# Supplementary Note: A Two-Helix Minibinder on an Acidic, Aromatic Face of a DUF7832 Domain

## The surface being covered

The binder covers a face of the target built from helices, a short strand stretch and two loops. Acidic side chains ring much of it, while aromatic and other nonpolar side chains, with a pair of histidines, lie between them. The target is a DUF7832 domain-containing protein from Flavobacteriaceae, and the sequence shown may be one domain of it. Nothing here has been tested at the bench: the structures and the effects on binding are all a model's predictions.

Target sequence: MFGKLFNKKKKELKEVDESFVFDKAKYHFDSINEAELDEEQAYVHTGLFFAWVIKNDLYSEFLLEESNDEIEKTKSEQISPSELYMNWDGVLIGELLNKIGFNFAMDYFEFDNGEYVNDYEETLSSEDDPDIFRVRNNWENYHKIAKIIDNRFEKWNKNWC

Starting binder sequence: MTIKELKAKIHELKRIAFMVKGSLRATKQMLAREIREPGENAGELIRKYTKRIATFEARIETLEEAIAELEGELEEAEAAQ

Here is the predicted structure of the unmutated complex.
């Protein structure tokens, strides 16, 4: 029976935990300051993931109501890819994500089991002076990592449908 | 601290440590490459990367000690429920 076999392997999506914090830019300020890097670097790695969330409509109705103009500007690439994340004080929290977005972030972005930081480092680290905190905040870098995230999401999404 | 506050603080410190470990890995790879294929500035780069590695390792050690202490507090708090 196809249904029985597939249902044994299928995960149920969890309800959004609006208070769950995936990352805060301020966690990284000591690392940034010690390395004498631009403070913007505390925002870029999570900001690029958040831009991908925006482009794929995986954000909450709350974010839409609060930030509709910036969402449109992000989708049309009129502002930098991390700018909306920076305008939210660099806090990636469950309240900003819809149910699919929250569950994907829990499986892919969250550091315990997720591959995002590994993909980010492999895709975007500079050859000259590599570091997770030395990635330029631009749309070229966004599109490089977005191709990887797209593939990860496609595979992940098949597990729910 | 409450159980919820302990869990949140442990998650925070683990996130920070995870990111610093990423920086450590990247810097070790650059040091190894420079030793293997020295360029014009090899001496300066080797000293720079070696210093960064030591700094990252010290930070990771401090973070892991703090995490272990909080995990012990969490275990005690959960047992008292």

The starting binder, a minibinder, lays helix 1 across the target's Tyr27, Phe111, His28 and His45 and on towards the loop at Pro130 and Asp131. Helix 2 lies along the target's Ser31 and Glu34. Each variant below is made from the working design, meaning the best-ranked design up to that point.

## Facing Tyr27

The first variant carries one swap on helix 1, Glu12 to Met, and its computed binding goes down sharply. The working design stays as it was. Glu12 packs against the target's Tyr27. With Met12 the model settles on no dependable placement, so there are no new contacts to read and the cause stays open.

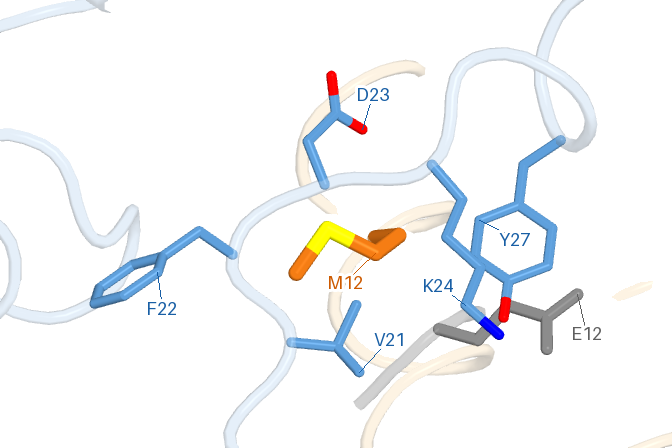
Close-up of the Glu12 to Met swap, with the old side chain in gray, the new one in orange and target residues including Tyr27, Asp23 and Phe22 in blue. These views use one predicted model apiece and draw its polar contacts as dashes; the discussion ignores those that don't recur across predictions.

## Helix 2 beside Glu34

The next variant makes the swap Arg52 to Tyr on helix 2. It ranks better and becomes the working design. Arg52 forms a salt bridge with the target's Asp129 but also sits near the like-charged Arg134. Tyr52 packs on Glu34 and Ala35 instead. Elsewhere, the binder's Arg33 gains contact with Asp128, and Ala26 now touches Asp131. Losing the like-charge proximity to Arg134 may be part of the predicted gain.

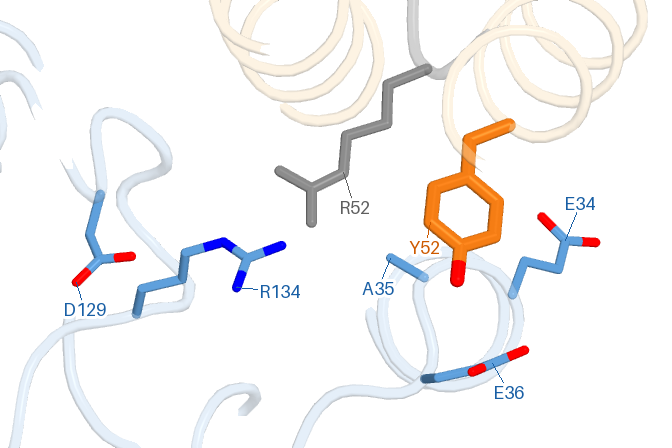
Close-up of the Arg52 to Tyr swap near the target's Glu34, Ala35, Glu36, Asp129 and Arg134.

## Helix 1 at the Asp131 loop

Ser23 to Leu, on helix 1, leaves computed binding about level, and the swap is not carried forward. Ser23 hydrogen-bonds to the target's Asp131. Leu23 gives that up and packs on Ser31 and Phe133, while the binder's Tyr52 gains a hydrogen bond to Glu36. The new nonpolar contact may roughly offset the lost polar one.

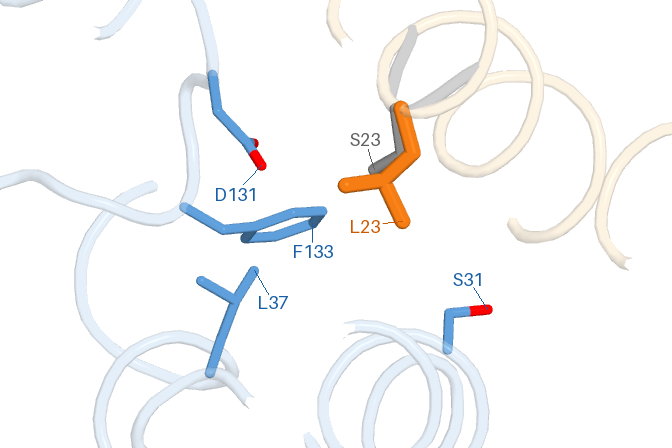
Close-up of the Ser23 to Leu swap with the target's Ser31, Leu37, Asp131 and Phe133.

A double variant pairs Ser23 to Tyr with Ala26 to Trp, and it ranks far worse, so the working design stands. Tyr23 packs on the target's Ser31 and Ile32 rather than bonding to Asp131. Trp26 leaves Pro130 and Asp131 for Arg134. The whole pose shifts, and the binder's Met19 loses Ile132 and Phe133. Two much larger side chains may not fit without displacing the helix, though the pair cannot be separated here.

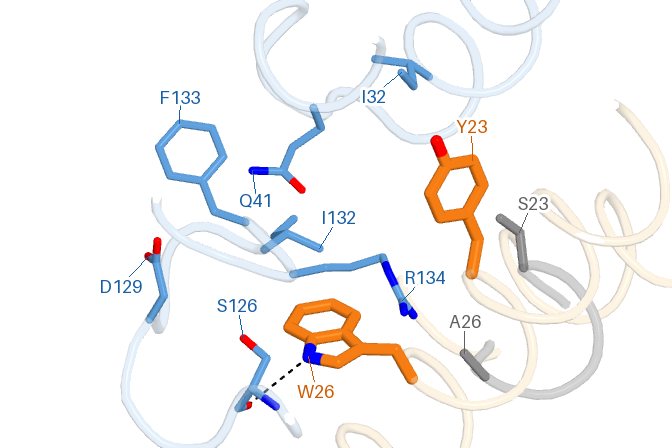
Close-up of the Ser23 to Tyr and Ala26 to Trp swaps near the target's Ile132, Phe133, Asp129 and Arg134.

Ala26 to Asn is then tried alone, and computed binding again drops sharply; the swap is dropped. Ala26 packs on the target's Pro130 and Asp131. Asn26 packs on Glu121 and hydrogen-bonds to the backbone of Pro130, and its own backbone bonds to Glu121. The pose shifts once more: Met19 loses His28, and Arg15 loses its hydrogen bond to His45. The added polar contacts apparently do not repay what the shift costs.

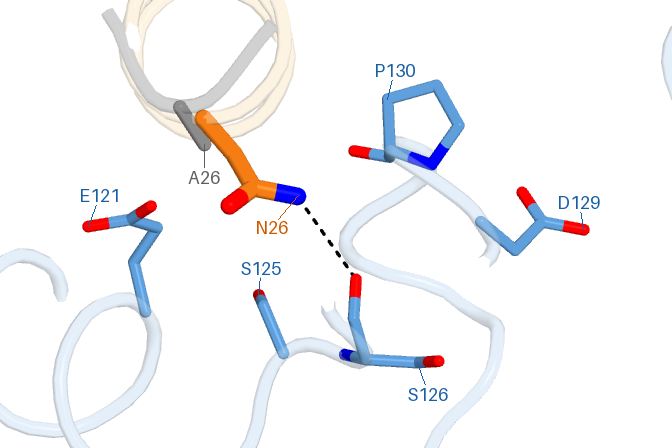
Close-up of the Ala26 to Asn swap, with the old binder laid onto the new pose, near the target's Glu121, Asp129 and Pro130.

## Around His28 and His45

On the same helix, Met19 to Phe ranks better and is carried forward. Met19 packs on the target's His28, His45, Ile132 and Phe133. Phe19 keeps all four and adds Val117. Nearby, the binder's Arg15 gains packing on Phe22 and a hydrogen bond to its backbone. A larger aromatic side chain plausibly suits this mostly aromatic and nonpolar site.

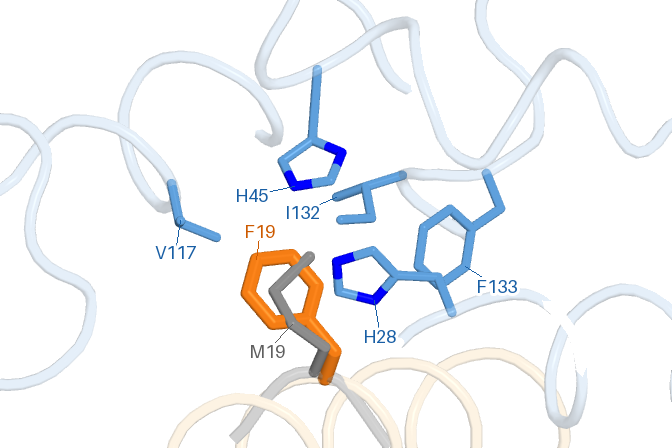
Close-up of the Met19 to Phe swap among the target's His28, His45, Val117, Ile132 and Phe133.

## Asp131 and Pro130

With Phe19 in place, Ser23 to Asn sends computed binding down, and the working design is unchanged. Asn23 exchanges the hydrogen bond to the target's Asp131 for one to Ser31, and it also packs on Phe133. Leu23 gave up the same Asp131 bond and ranked level, so that loss alone does not explain the result. A polar side chain against Phe133 may be less favorable than a nonpolar one.

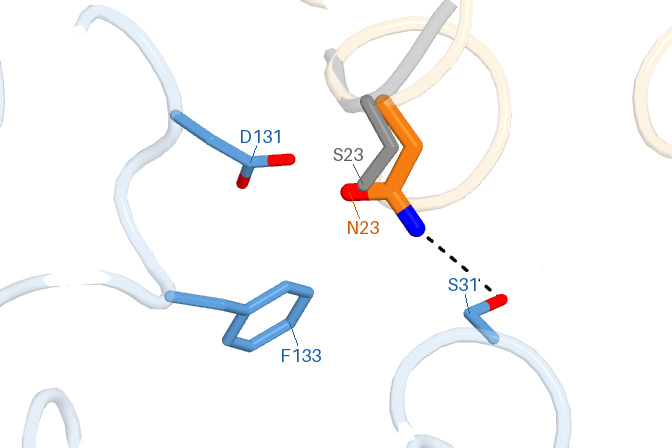
Close-up of the Ser23 to Asn swap with the target's Ser31, Asp131 and Phe133.

The next variant joins Phe18 to Val with Ala26 to Val, and it ranks far worse; neither swap is kept. Val18 still packs on the target's Phe111 and Val117, as Phe18 does. Val26 loses Pro130 and Asp131 and comes only marginally near Ser125. Further along helix 1, Lys4 loses a hydrogen bond to Ser19, and His11 loses Phe20. The lost loop contacts may weigh most, but the swaps were made together and share the result.

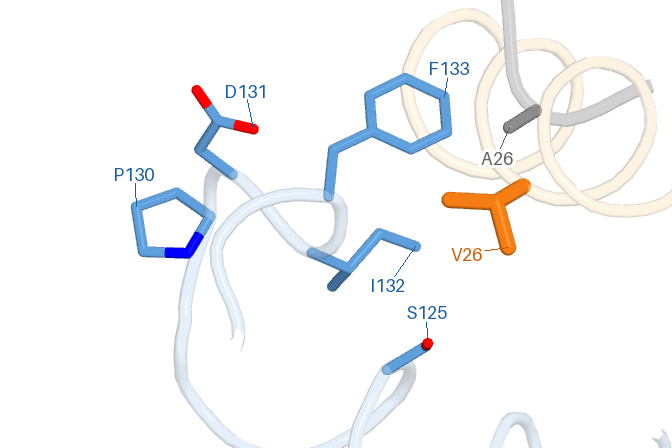
Close-up of the Ala26 to Val swap near the target's Ser125, Pro130, Asp131, Ile132 and Phe133.

## Phe111 and the histidine pair

A variant with Lys14 to Gln and Phe19 to His ranks worse, and the working design holds. Gln14 packs on the target's Phe111 just as Lys14 does. His19 keeps only His28, losing His45, Val117, Ile132 and Phe133. The binder's Arg15 also trades its salt bridge with Asp23 for one with Glu110. The more polar ring at position 19 may cover the nonpolar residues less well, though the Lys14 swap cannot be ruled out as a contributor.

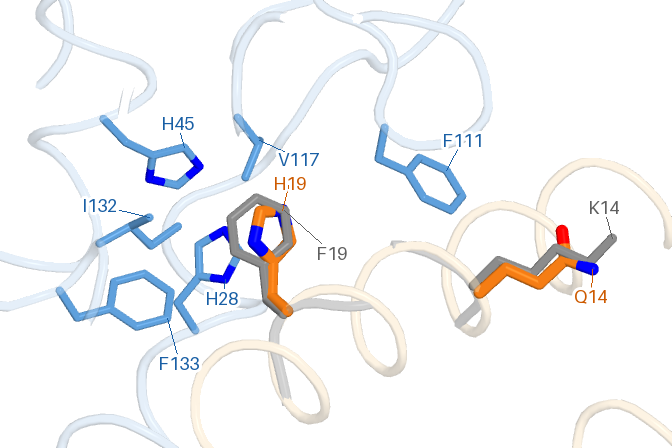
Close-up of the Lys14 to Gln and Phe19 to His swaps with the target's His28, His45, Phe111, Val117 and Ile132.

Phe19 to Tyr, alone, ranks about the same and is not adopted. Tyr19 keeps the target's His28, His45, Val117 and Ile132, adds a hydrogen bond to His45 and loses Phe133. Arg15 again moves from Asp23 to Glu110, and Lys4 lets go of Ser19. The gained polar contact may balance these losses.

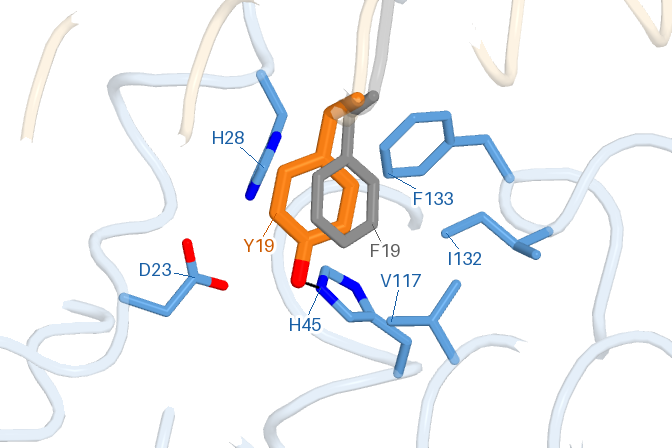
Close-up of the Phe19 to Tyr swap with the target's Asp23, His28, His45, Val117 and Phe133.

## Between Ser31 and Glu121

Val20 to Ser and Ser23 to Met come together in the next variant, whose computed binding goes down by a wide margin. The working design remains. Position 20 lies at the margin of the target's Ser31 before and after. Met23 gives up the Asp131 hydrogen bond and packs on Ser31, Ile32 and Phe133. Phe19 loses Val117, and Arg15 loses Phe22. These modest changes do not account for so large a drop, and the two swaps cannot be told apart.

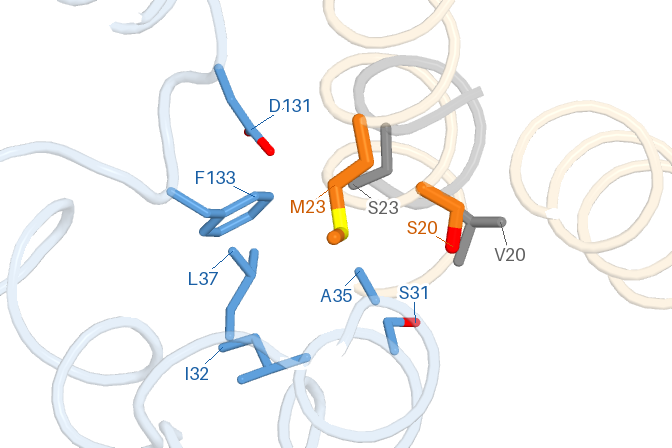
Close-up of the Val20 to Ser and Ser23 to Met swaps near the target's Ser31, Ile32, Asp131 and Phe133.

Ala26 to Leu ranks worse and is set aside. Leu26 retains the target's Pro130 and Asp131 and adds Glu121, so its own contacts grow. Others are lost: Arg15 from Phe22, Met30 from Arg134, and Tyr52 from Glu34. The extra bulk may disturb the fit of the rest of the binder.

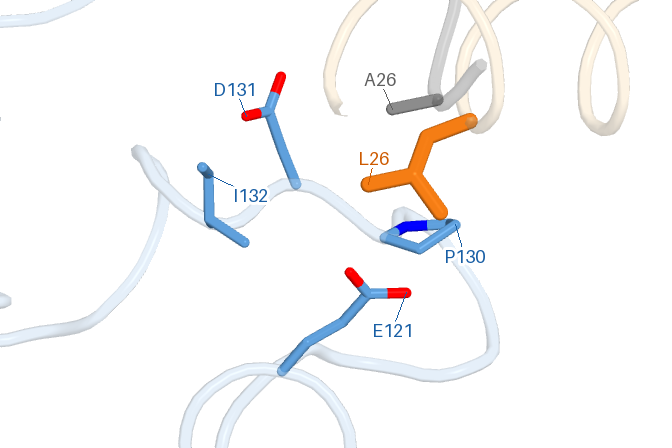
Close-up of the Ala26 to Leu swap with the target's Glu121, Pro130, Asp131 and Ile132.

## Tyr27 revisited

Glu12 to Asp keeps the charge on a shorter side chain, and the variant ranks worse; Glu12 stays. Asp12 still packs on the target's Tyr27 and adds a hydrogen bond to it. Lys4 loses Ser19, and Arg15 swaps its Asp23 salt bridge for one with Glu110. The Tyr19 variant shows those same changes yet ranks level, so the contacts leave this decline unexplained.

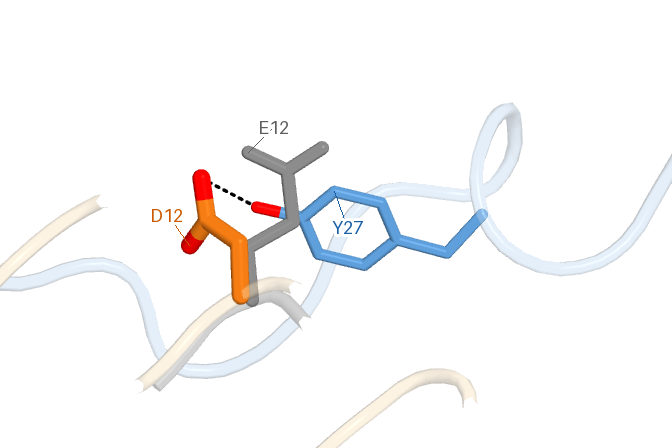
Close-up of the Glu12 to Asp swap at the target's Tyr27.

## Ile132 and the Glu34 edge

Gly22 to Leu on helix 1 joins Tyr52 to Arg on helix 2 in a variant that ranks better and becomes the working design. Gly22 has no steady contact with the target, whereas Leu22 packs on Ile132. Arg52 keeps Tyr52's packing on Glu34 and Ala35, and adds a salt bridge with Glu36 and a hydrogen bond to the backbone of Glu34. There are costs: Phe19 loses Phe133, and Arg59 loses its salt bridge with Glu34. New nonpolar cover and a charge match could both contribute; neither swap is isolated.

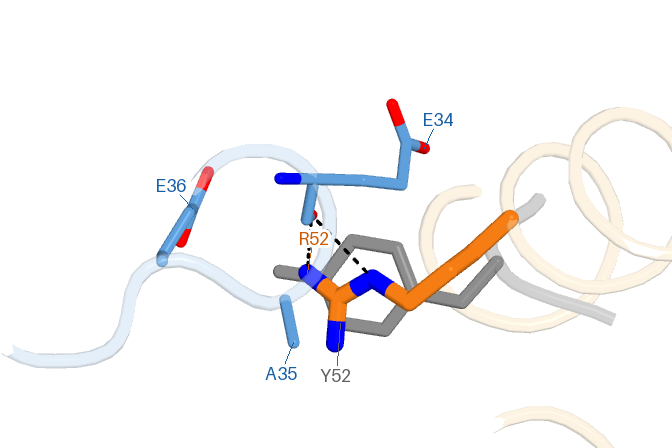
Close-up of the Tyr52 to Arg swap with the target's Glu34, Ala35 and Glu36.

## Pro130 and the Asp23 strand

Gln29 to Val makes almost no difference to the ranking, and Gln29 is retained. Both side chains pack on the target's Pro130, a contact that seems not to depend on a polar group.

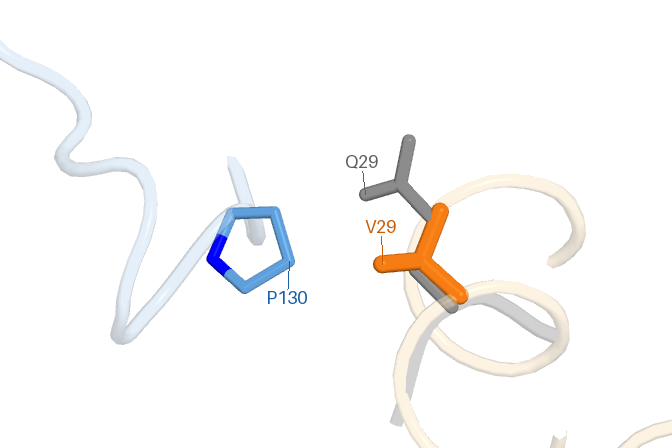
Close-up of the Gln29 to Val swap at the target's Pro130.

Arg15 to Ala also ranks about the same, and the working design keeps Arg15. The arginine has a salt bridge with the target's Asp23, a hydrogen bond to the backbone of Phe22, and packing on Phe22, Asp23, Tyr27, Phe109 and Phe111. Ala15 keeps only Tyr27 and Phe111. The contacts would suggest a loss, and they do not explain why none is predicted.

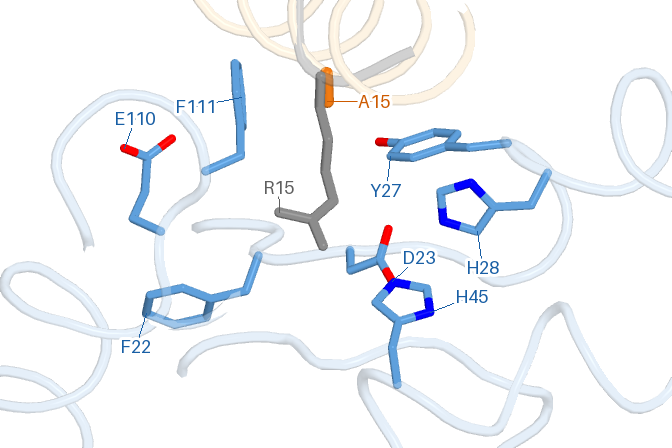
Close-up of the Arg15 to Ala swap near the target's Phe22, Asp23, Tyr27, Glu110 and Phe111.

## The finished complex

The best-ranked design overall is the one carrying Leu22 and Arg52 alongside Phe19. Since position 52 has returned to its original arginine, it differs from the start only by Met19 to Phe and Gly22 to Leu. It ranks far better than the start, and the model is confident of its interface.

Final binder sequence: MTIKELKAKIHELKRIAFFVKLSLRATKQMLAREIREPGENAGELIRKYTKRIATFEARIETLEEAIAELEGELEEAEAAQ

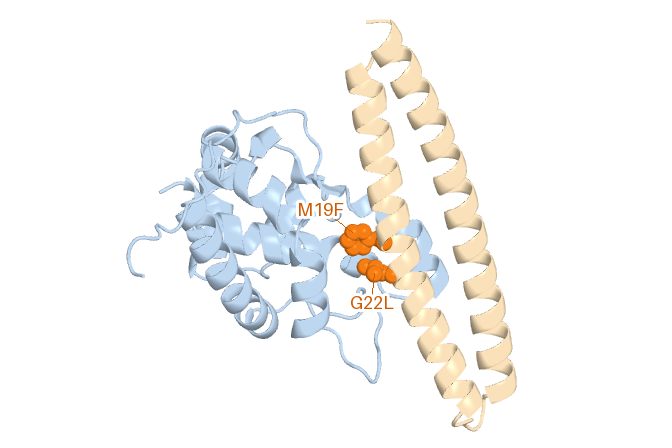
The whole final complex, with the target in pale blue, the binder in pale orange and the side chains that differ from the start as orange spheres.

## What this target wants from a binder

The predictions favor a helix 1 that puts an aromatic side chain at position 19, against the target's His28 and His45. Phe ranks above Met there, and Tyr about equals Phe; His did poorly, but only alongside a second swap. Position 26, beside Pro130 and Asp131, favors small Ala: Asn and Leu each rank worse alone, and Val and Trp do so in pairs. Position 12, facing Tyr27, favors Glu over both Met and the shorter Asp.

Position 23 tolerates Ser or Leu, while Asn is best avoided; Tyr and Met fared badly only in company. Leu22, reaching Ile132, looks useful, but it was never tested apart from Arg52. Position 52 depends on its surroundings: Tyr outranks the original Arg, yet Arg returns in the best design, where it meets Glu34 and Glu36 instead of Asp129. Basic side chains suit this acidic edge in principle, but a salt bridge is no guarantee of predicted gain, as the level result for Ala15 shows. Position 29 needs only something that packs on Pro130. Above all, the predictions warn against swaps that add local contacts while shifting the rest of the helix.